# Tuning a minibinder for a Sphingomonas WG repeat protein

The target is a WG repeat-containing protein from Sphingomonas.

Target sequence: MHPIALILALAGFGQDAYPLDCIYTSRAEKEIVVARNCAARTGDGGIRLDPTRFRDLTFSTKTGMAEVDVRGWYYVRRDGVSAPVMAFDNSPDEFHNDRARSPRDGKIGYVNRRLALAIPARFDGAFPFEHGRAVVCFGCTSESDGEHSFYAGGSWTCIDIRGRETRPRIEAAPGKVGATDCSRRAKP

Starting binder: MPRRYYYSEEDRERAEELRARVREAKAAGRPSRRDGREYLRLVMRMPRDSPEFQAAWDDLVDILP

Computed backbone of the complex, before any changes:
């Protein structure tokens, strides 16, 4: 084997371990930092962090988790378990009724506070839980009017914390937000 | 409910100014850690689903020291 080819193979192998950059609050610097070559995606939807970066994470006293941005928010537990979460404005989606929205393969599900997928990812649009219910839509599209993002079209309903539908599905007109109120019983 | 993190028009104007300075300083081979840090703080206030944030991510990784 030519010596040049061997050297390139070793260098290429080492450079692929953590190919993604990340943004997180550094414990050592007490400030938000950009870290190059920080993370790799895992097949289960989570991330694997460079051990040096993992040790530098800031874990919230409220949630027991760290927030890491790898072109999208991830929660990371102290034991290294992680999950992607949707954004709420500029922050990772918060837990309501032990549920936070988690994107998987172009669909949205919900993780619990242990970062287990408590509601499988099957919705095209999903809202945070409130009072044990959440609005979801199927076949809706994420749209923007330049200032706000919203879901439009498709079939809309409510789910409980186990992901079971609690209202009849209501069709939204193309380009329109669905009219669904999860806070009340369905009308006969 | 009040917003958890707010991104004002003043923040947007400040971020645009800092972005220009950070780019110029990097191109001149004299990056500013102070300006880069301030820019990062402002970008992290942007709504994550905005086109502005998506464009700024490439800037952050590319132009910060």
């Amino acid at each position: 084997m030519h010596p040049i080819a061997l050297i390139l193979a070793l260098a290429g192998f080492g450079q692929d371990a953590y190919p993604l950059d990340c943004i997180y609050t550094s414990r050592a610097e007490k400030e938000i930092v950009v870290a190059r070559n920080c993370a790799a995606r895992t097949g289960d939807g989570g991330i694997r962090l460079d051990p040096t970066r993992f040790r530098d994470l800031t874990f919230s006293t409220k949630t027991g988790m760290a927030e890491v941005d790898v072109r999208g928010w991830y929660y990371v537990r102290r034991d290294g378990v992680s999950a992607p979460v949707m954004a709420f404005d500029n922050s990772p989606d918060e837990f309501h009724n032990d549920r936070a929205r988690s994107p998987r393969d172009g669909k949205i599900g919900y993780v619990n506070r242990r970062l287990a997928l408590a509601i499988p990812a099957r919705f095209d649009g999903a809202f945070p839980f409130e009072h044990g219910r959440a609005v979801v839509c199927f076949g809706c599209t994420s749209e923007s009017d330049g200032e706000h993002s919203f879901y439009a079209g498709g079939s809309w309903t409510c789910i409980d914390i186990r992901g079971r539908e609690t209202r009849p599905r209501i069709e939204a007109a193309p380009g329109k937000v669905g009219a669904t109120d999860c806070s009340r019983r369905a009308k006969p | 409910m009040p917003r958890r993190y707010y991104y004002s028009e003043e923040d947007r104007e400040r971020a645009e100014e800092l972005r220009a300075r950070v780019r110029e300083a990097k191109a001149a081979g004299r990056p500013s850690r102070r300006d880069g840090r301030e820019y990062l703080r402002l970008v992290m206030r942007m709504p994550r689903d905005s086109p502005e944030f998506q464009a700024a991510w490439d800037d952050l990784v590319d132009i910060l020291p």

All structures here are computed models, and every effect on binding is a prediction that no experiment has tested.

## 1. What do Y to E at position 5 and P to L at position 47 do?

This variant is predicted to bind much more weakly, so the starting design remains the incumbent, the best so far. In the starting binder's loops, Y5 rests against target N90 and P47 grazes target D89. The variant cannot be placed reliably on the target, leaving its contacts unknown and neither change singled out.

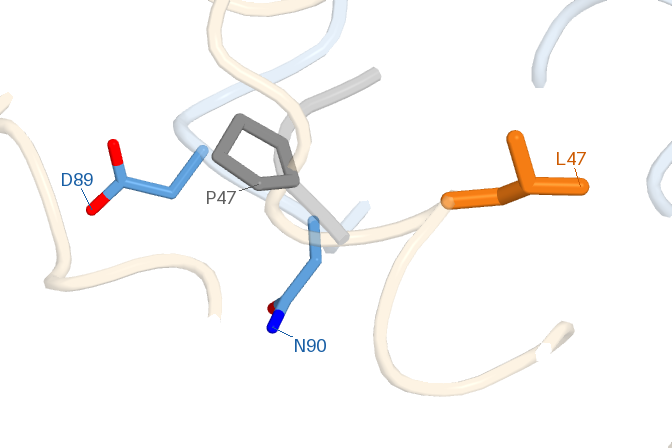
P to L at position 47, overlaid on the earlier pose, with the old side chain gray, the new one orange and target D89 and N90 blue. The close-ups each come from a single predicted structure, whose polar contacts are dashed; the description keeps to bonds found in a majority of the models.

## 2. What about R to E at both positions 3 and 45?

Predicted binding is about the same, and the incumbent stays. Binder R3 has no stable partner, while E3 lies near the like charge of target D89. Position 45, in helix 2, keeps its backbone hydrogen bond to target N90, which may explain why it tolerates a reversed charge.

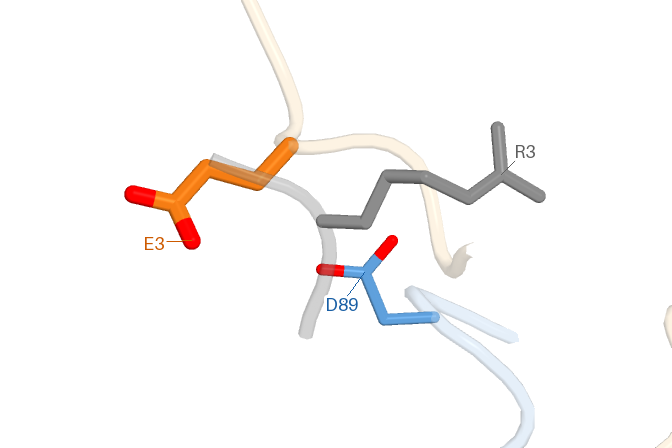
R to E at position 3 beside target D89, with the old binder overlaid on the new pose.

## 3. How do R to Y at position 37 and F to S at position 53 fare?

The pair is predicted to bind far more weakly and is dropped. Binder R37, in helix 2, forms a salt bridge with target E29 and leans on E31, while binder F53, in helix 3, just reaches target D69. No trustworthy pose emerges for the variant. Losing either the positive charge or the aromatic ring could be responsible.

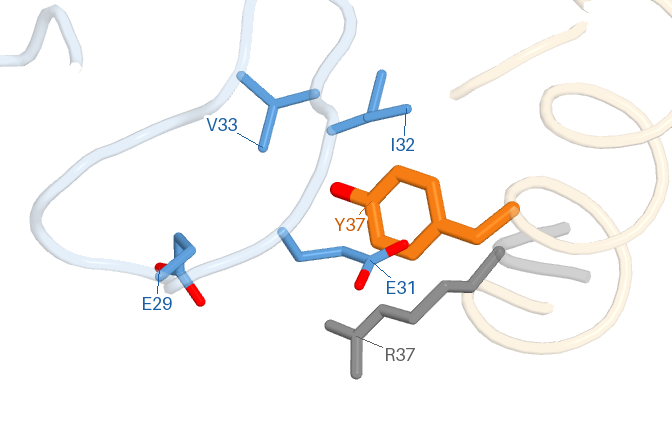
R to Y at position 37, with target E29, E31, I32 and V33.

## 4. What follows from Y to G at position 5 and S to T at position 50?

The variant is predicted to bind more tightly and becomes the incumbent. Glycine gives up the tyrosine's packing against target N90, and loop position 50 has no lasting target contact before or after. The contacts do not explain the gain, though glycine might let the binder's N-terminal loop settle differently.

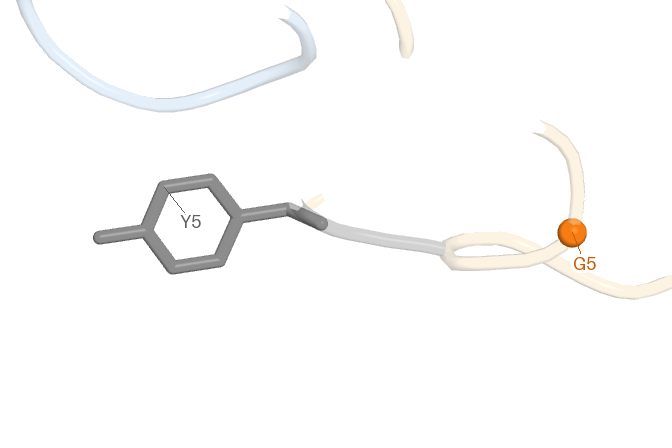
Y to G at position 5, with the old binder overlaid on the new pose and no target residue close enough to draw.

## 5. What happens with Q to R at position 54 and W to F at position 57?

Together they yield a design predicted to bind more weakly, and neither is kept. In helix 3, binder W57 spreads across target D21, I23, D69, V70 and R71, whereas the smaller F57 reaches only I23 and R71. Binder Q54 brushes target R71, but R54 finds no steady partner. Reduced packing or repulsion between the arginines could account for the loss.

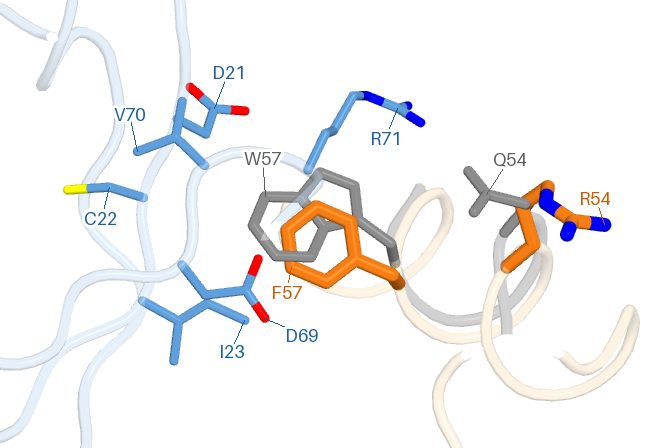
W to F at position 57 and Q to R at position 54, with target D21, C22, I23, D69, V70 and R71.

## 6. Where do R to F at position 3 and R to Q at position 41 lead?

This design is predicted to bind more weakly, so the incumbent holds. By now binder R3 forms a salt bridge with target D89, as binder R41 in helix 2 does with target E31. F3 merely lies against D89, and Q41 makes no stable contact. Giving up both charge pairs plausibly hurts on this acidic surface.

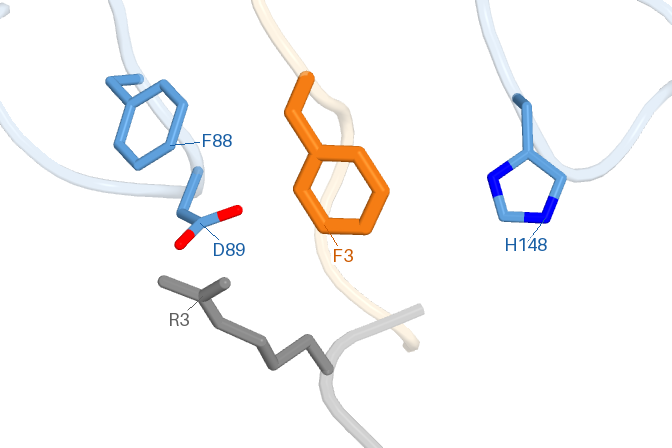
R to F at position 3 near target F88, D89 and H148, with the old binder overlaid on the new pose.

## 7. What does F to Y at position 53 do?

With this single change the binder is predicted to bind more tightly, giving a new incumbent. Where F53 only skims target D69, Y53 hydrogen-bonds to it. Tyrosine keeps the ring and adds a hydroxyl, a good donor for a carboxylate and the likely source of the gain. Elsewhere, binder P2 now meets target D89, and binder R3 pairs with target E67 and rests on S91.

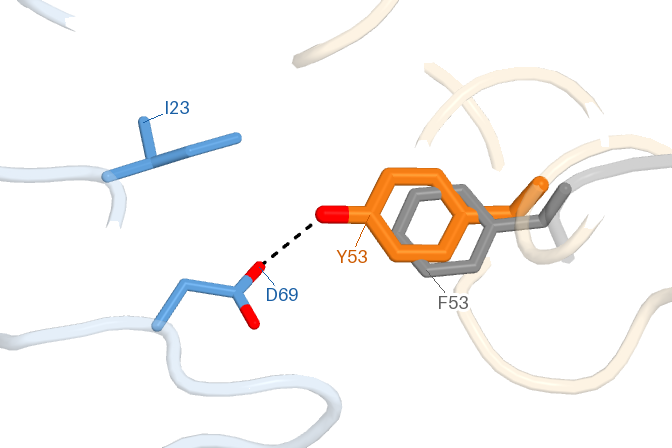
F to Y at position 53, with target I23 and D69.

## 8. How about R to K at position 45 with W to F at position 57?

The combination is predicted to bind more tightly, and both changes carry forward. Binder K45 preserves the backbone hydrogen bond to target N90. F57 covers target D21, C22, I23, D69 and R71, giving up only V70, while binder Y53 adds packing against D69.

Phenylalanine thus reaches more of the target than in variant 5, perhaps because its neighbors are now Y53 and Q54. Neither change is tested alone, so the credit cannot be divided.

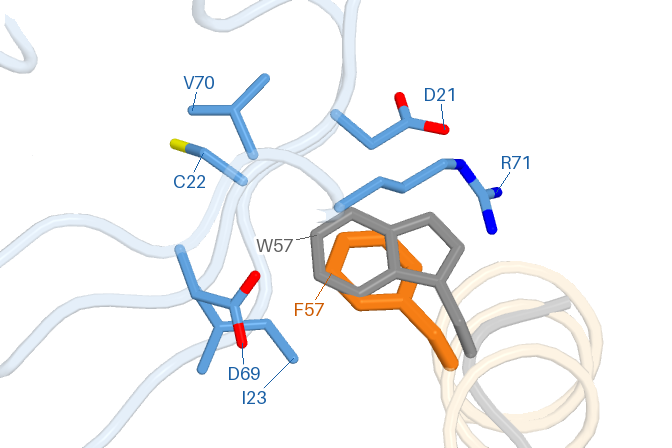
W to F at position 57, with target D21, C22, I23, D69, V70 and R71.

## 9. What comes of P to G at position 2 and R to G at position 3?

The resulting binder is predicted to bind more weakly and is set aside. It loses P2's packing on target D89 and R3's contacts with target E67 and S91. G3 gains a backbone hydrogen bond to target N90, but binder R4 and G5 lose theirs. The missing salt bridge and a floppier loop may both contribute.

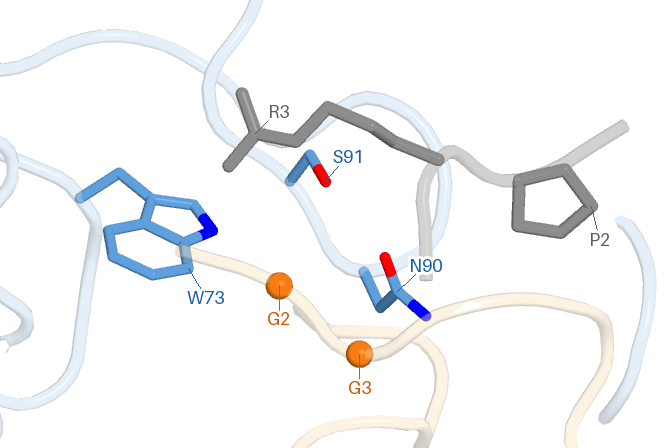
R to G at position 3 and P to G at position 2 near target W73, N90 and S91, with the old binder overlaid on the new pose.

## 10. What is the effect of P to G at position 65?

Predicted binding is essentially unchanged, and the incumbent keeps its proline. The binder's last residue grazes target R36 as proline, and V34 and R36 as glycine. Some contacts shift elsewhere, including loss of the salt bridge from binder R41 to target E31, which suggests that this bridge is dispensable here.

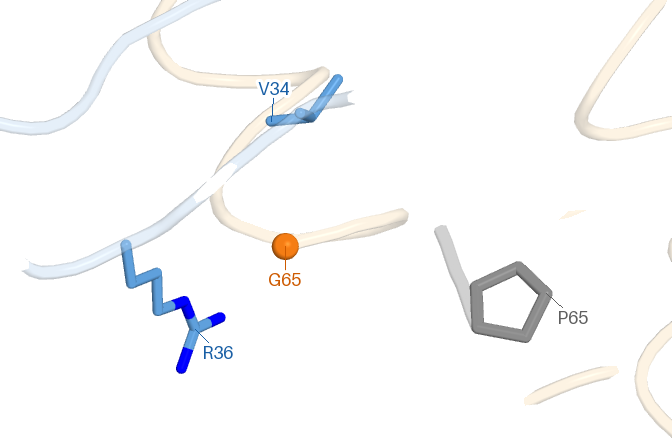
P to G at position 65 near target V34 and R36, with the old binder overlaid on the new pose.

## 11. How does F to I at position 57 fare?

The isoleucine variant is predicted to bind much more weakly, so F57 stays. Of the broad target patch under the ring, I57 retains only I23. The binder shifts on the target, and its P2 and R3 lose their contacts. A short, branched side chain apparently cannot span this surface as a flat aromatic ring does.

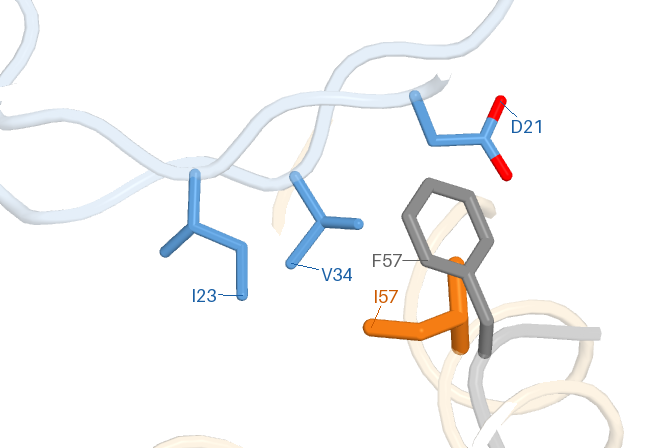
F to I at position 57 near target D21, I23 and V34, with the old binder overlaid on the new pose.

## 12. What do P to I at position 2 and K to M at position 45 do?

They produce a variant predicted to bind far more weakly, and both are discarded. Binder P2 sits against target D89, whereas I2 only brushes target H148. Next door, binder R3 loses target E67 and S91, and binder R4 loses its backbone hydrogen bond to target N90. M45 retains its own bond to N90. The disturbed loop is a plausible cause, but either change could lie behind it.

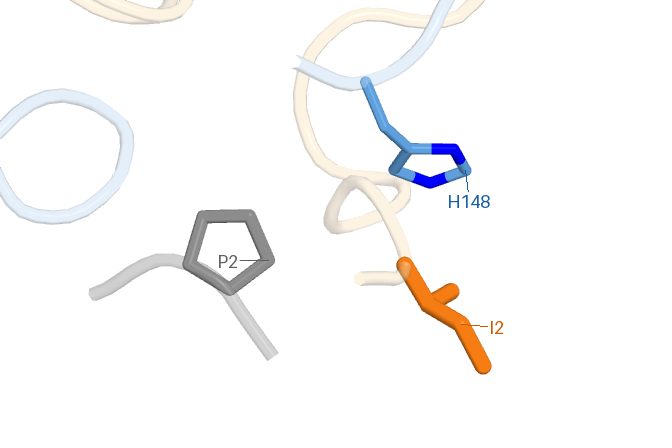
P to I at position 2 near target H148, with the old binder overlaid on the new pose.

## 13. What happens with L to Y at position 60?

The design is predicted to bind much more weakly, leaving the incumbent in place. Binder L60, in helix 3, lightly touches target I23, V34 and R36. Y60 presses on I23, but packing is lost between binder Y53 and target D69, and between binder F57 and target D21. The larger ring may nudge these neighbors out of position.

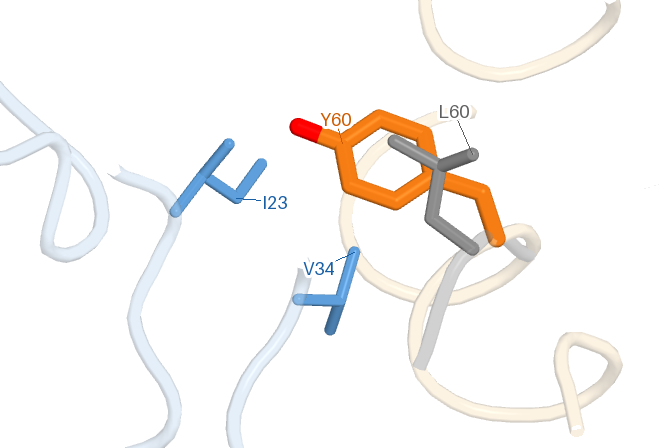
L to Y at position 60, with target I23 and V34.

## 14. Where does K to V at position 45 lead?

Carrying valine, the binder is predicted to bind far more weakly, so K45 remains. The backbone hydrogen bond to target N90 survives, yet binder P2, R4 and L40 lose their packing on target D89, N90 and V33, respectively. Valine branches close to the backbone and suits helices poorly, so it may distort helix 2. Charge alone is a doubtful explanation, since variant 2 tolerates glutamate here.

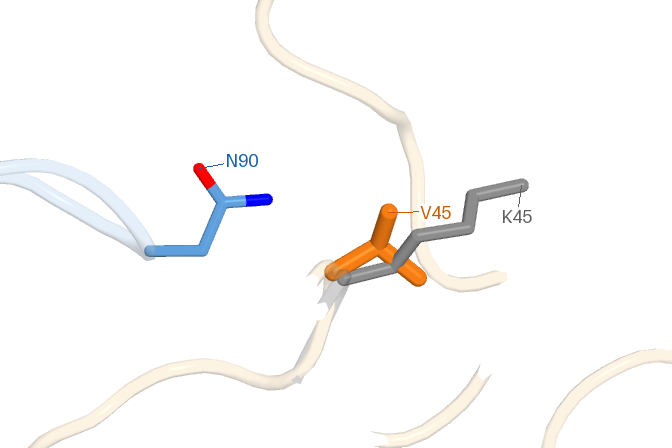
K to V at position 45, with target N90.

## 15. What about D to E at position 62?

The variant is predicted to bind about as tightly as the incumbent and is not adopted. Either acidic residue at this helix 3 position makes only glancing contact with target R36, so the extra length seems to add nothing.

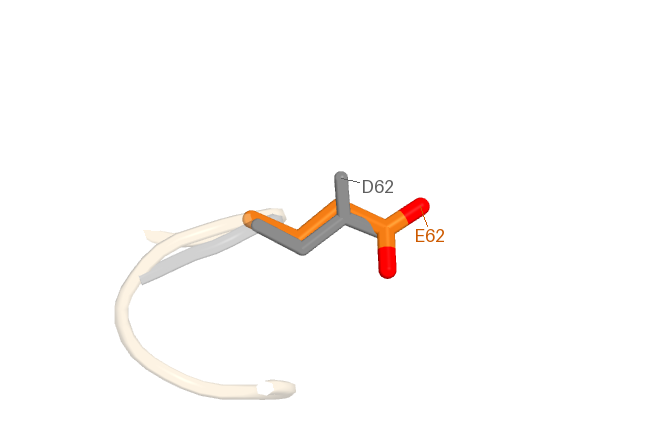
D to E at position 62, with no target residue close enough to draw.

## 16. What follows from R to Q at position 4 and L to I at position 64?

This pairing is predicted to bind more weakly, and the incumbent stands. Binder R4 forms a salt bridge with target E67 and holds N90 through packing and a backbone hydrogen bond, none of which neutral Q4 maintains. In the binder's C-terminal loop, I64 keeps leucine's contacts with target V34 and R36. The lost arginine is therefore the likelier cause, although it is not tested alone.

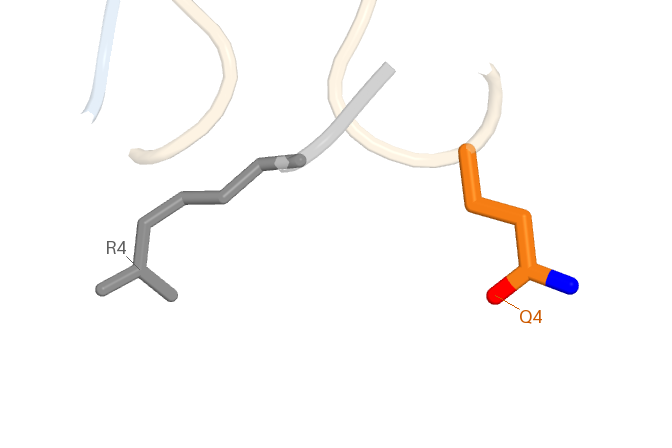
R to Q at position 4, with the old binder overlaid on the new pose and no target residue close enough to draw.

## What does this target want from a binder?

The best design is variant 8, predicted to bind much more tightly than the start. It carries Y to G at position 5, R to K at position 45, S to T at position 50, F to Y at position 53 and W to F at position 57.

Final binder: MPRRGYYSEEDRERAEELRARVREAKAAGRPSRRDGREYLRLVMKMPRDTPEYQAAFDDLVDILP

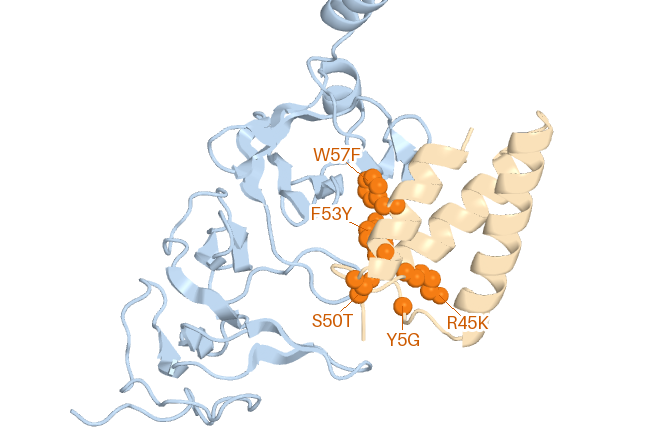
The final complex, with the target pale blue, the binder pale orange and side chains that differ from the start as orange spheres.

The predictions favor a nonpolar center bordered by complementary charges. Binder L40 and M44, never varied, cover target I23 and I32, with L40 extending to V33 and V34. Position 57 calls for an aromatic ring across the target patch around I23 and R71, with the choice of ring apparently depending on its neighbors. At position 53, a tyrosine that hydrogen-bonds to target D69 provides the only predicted gain traced to a single change.

Around that center, binder R3 and R4 pair with target E67, binder R41 with target E31, binder R48 with target D69, and binder D58 with target R71. Backbone hydrogen bonds tie binder positions 4, 5 and 45 to target N90, and positions 61 and 64 to target R36.

The models favor keeping the binder's P2, R3, R4 and G5 together, along with a long, polar, helix-friendly residue such as lysine at position 45. They argue against valine at 45, isoleucine at 57, a bulky tyrosine at 60, and combinations that remove arginines already paired with the target's acidic residues.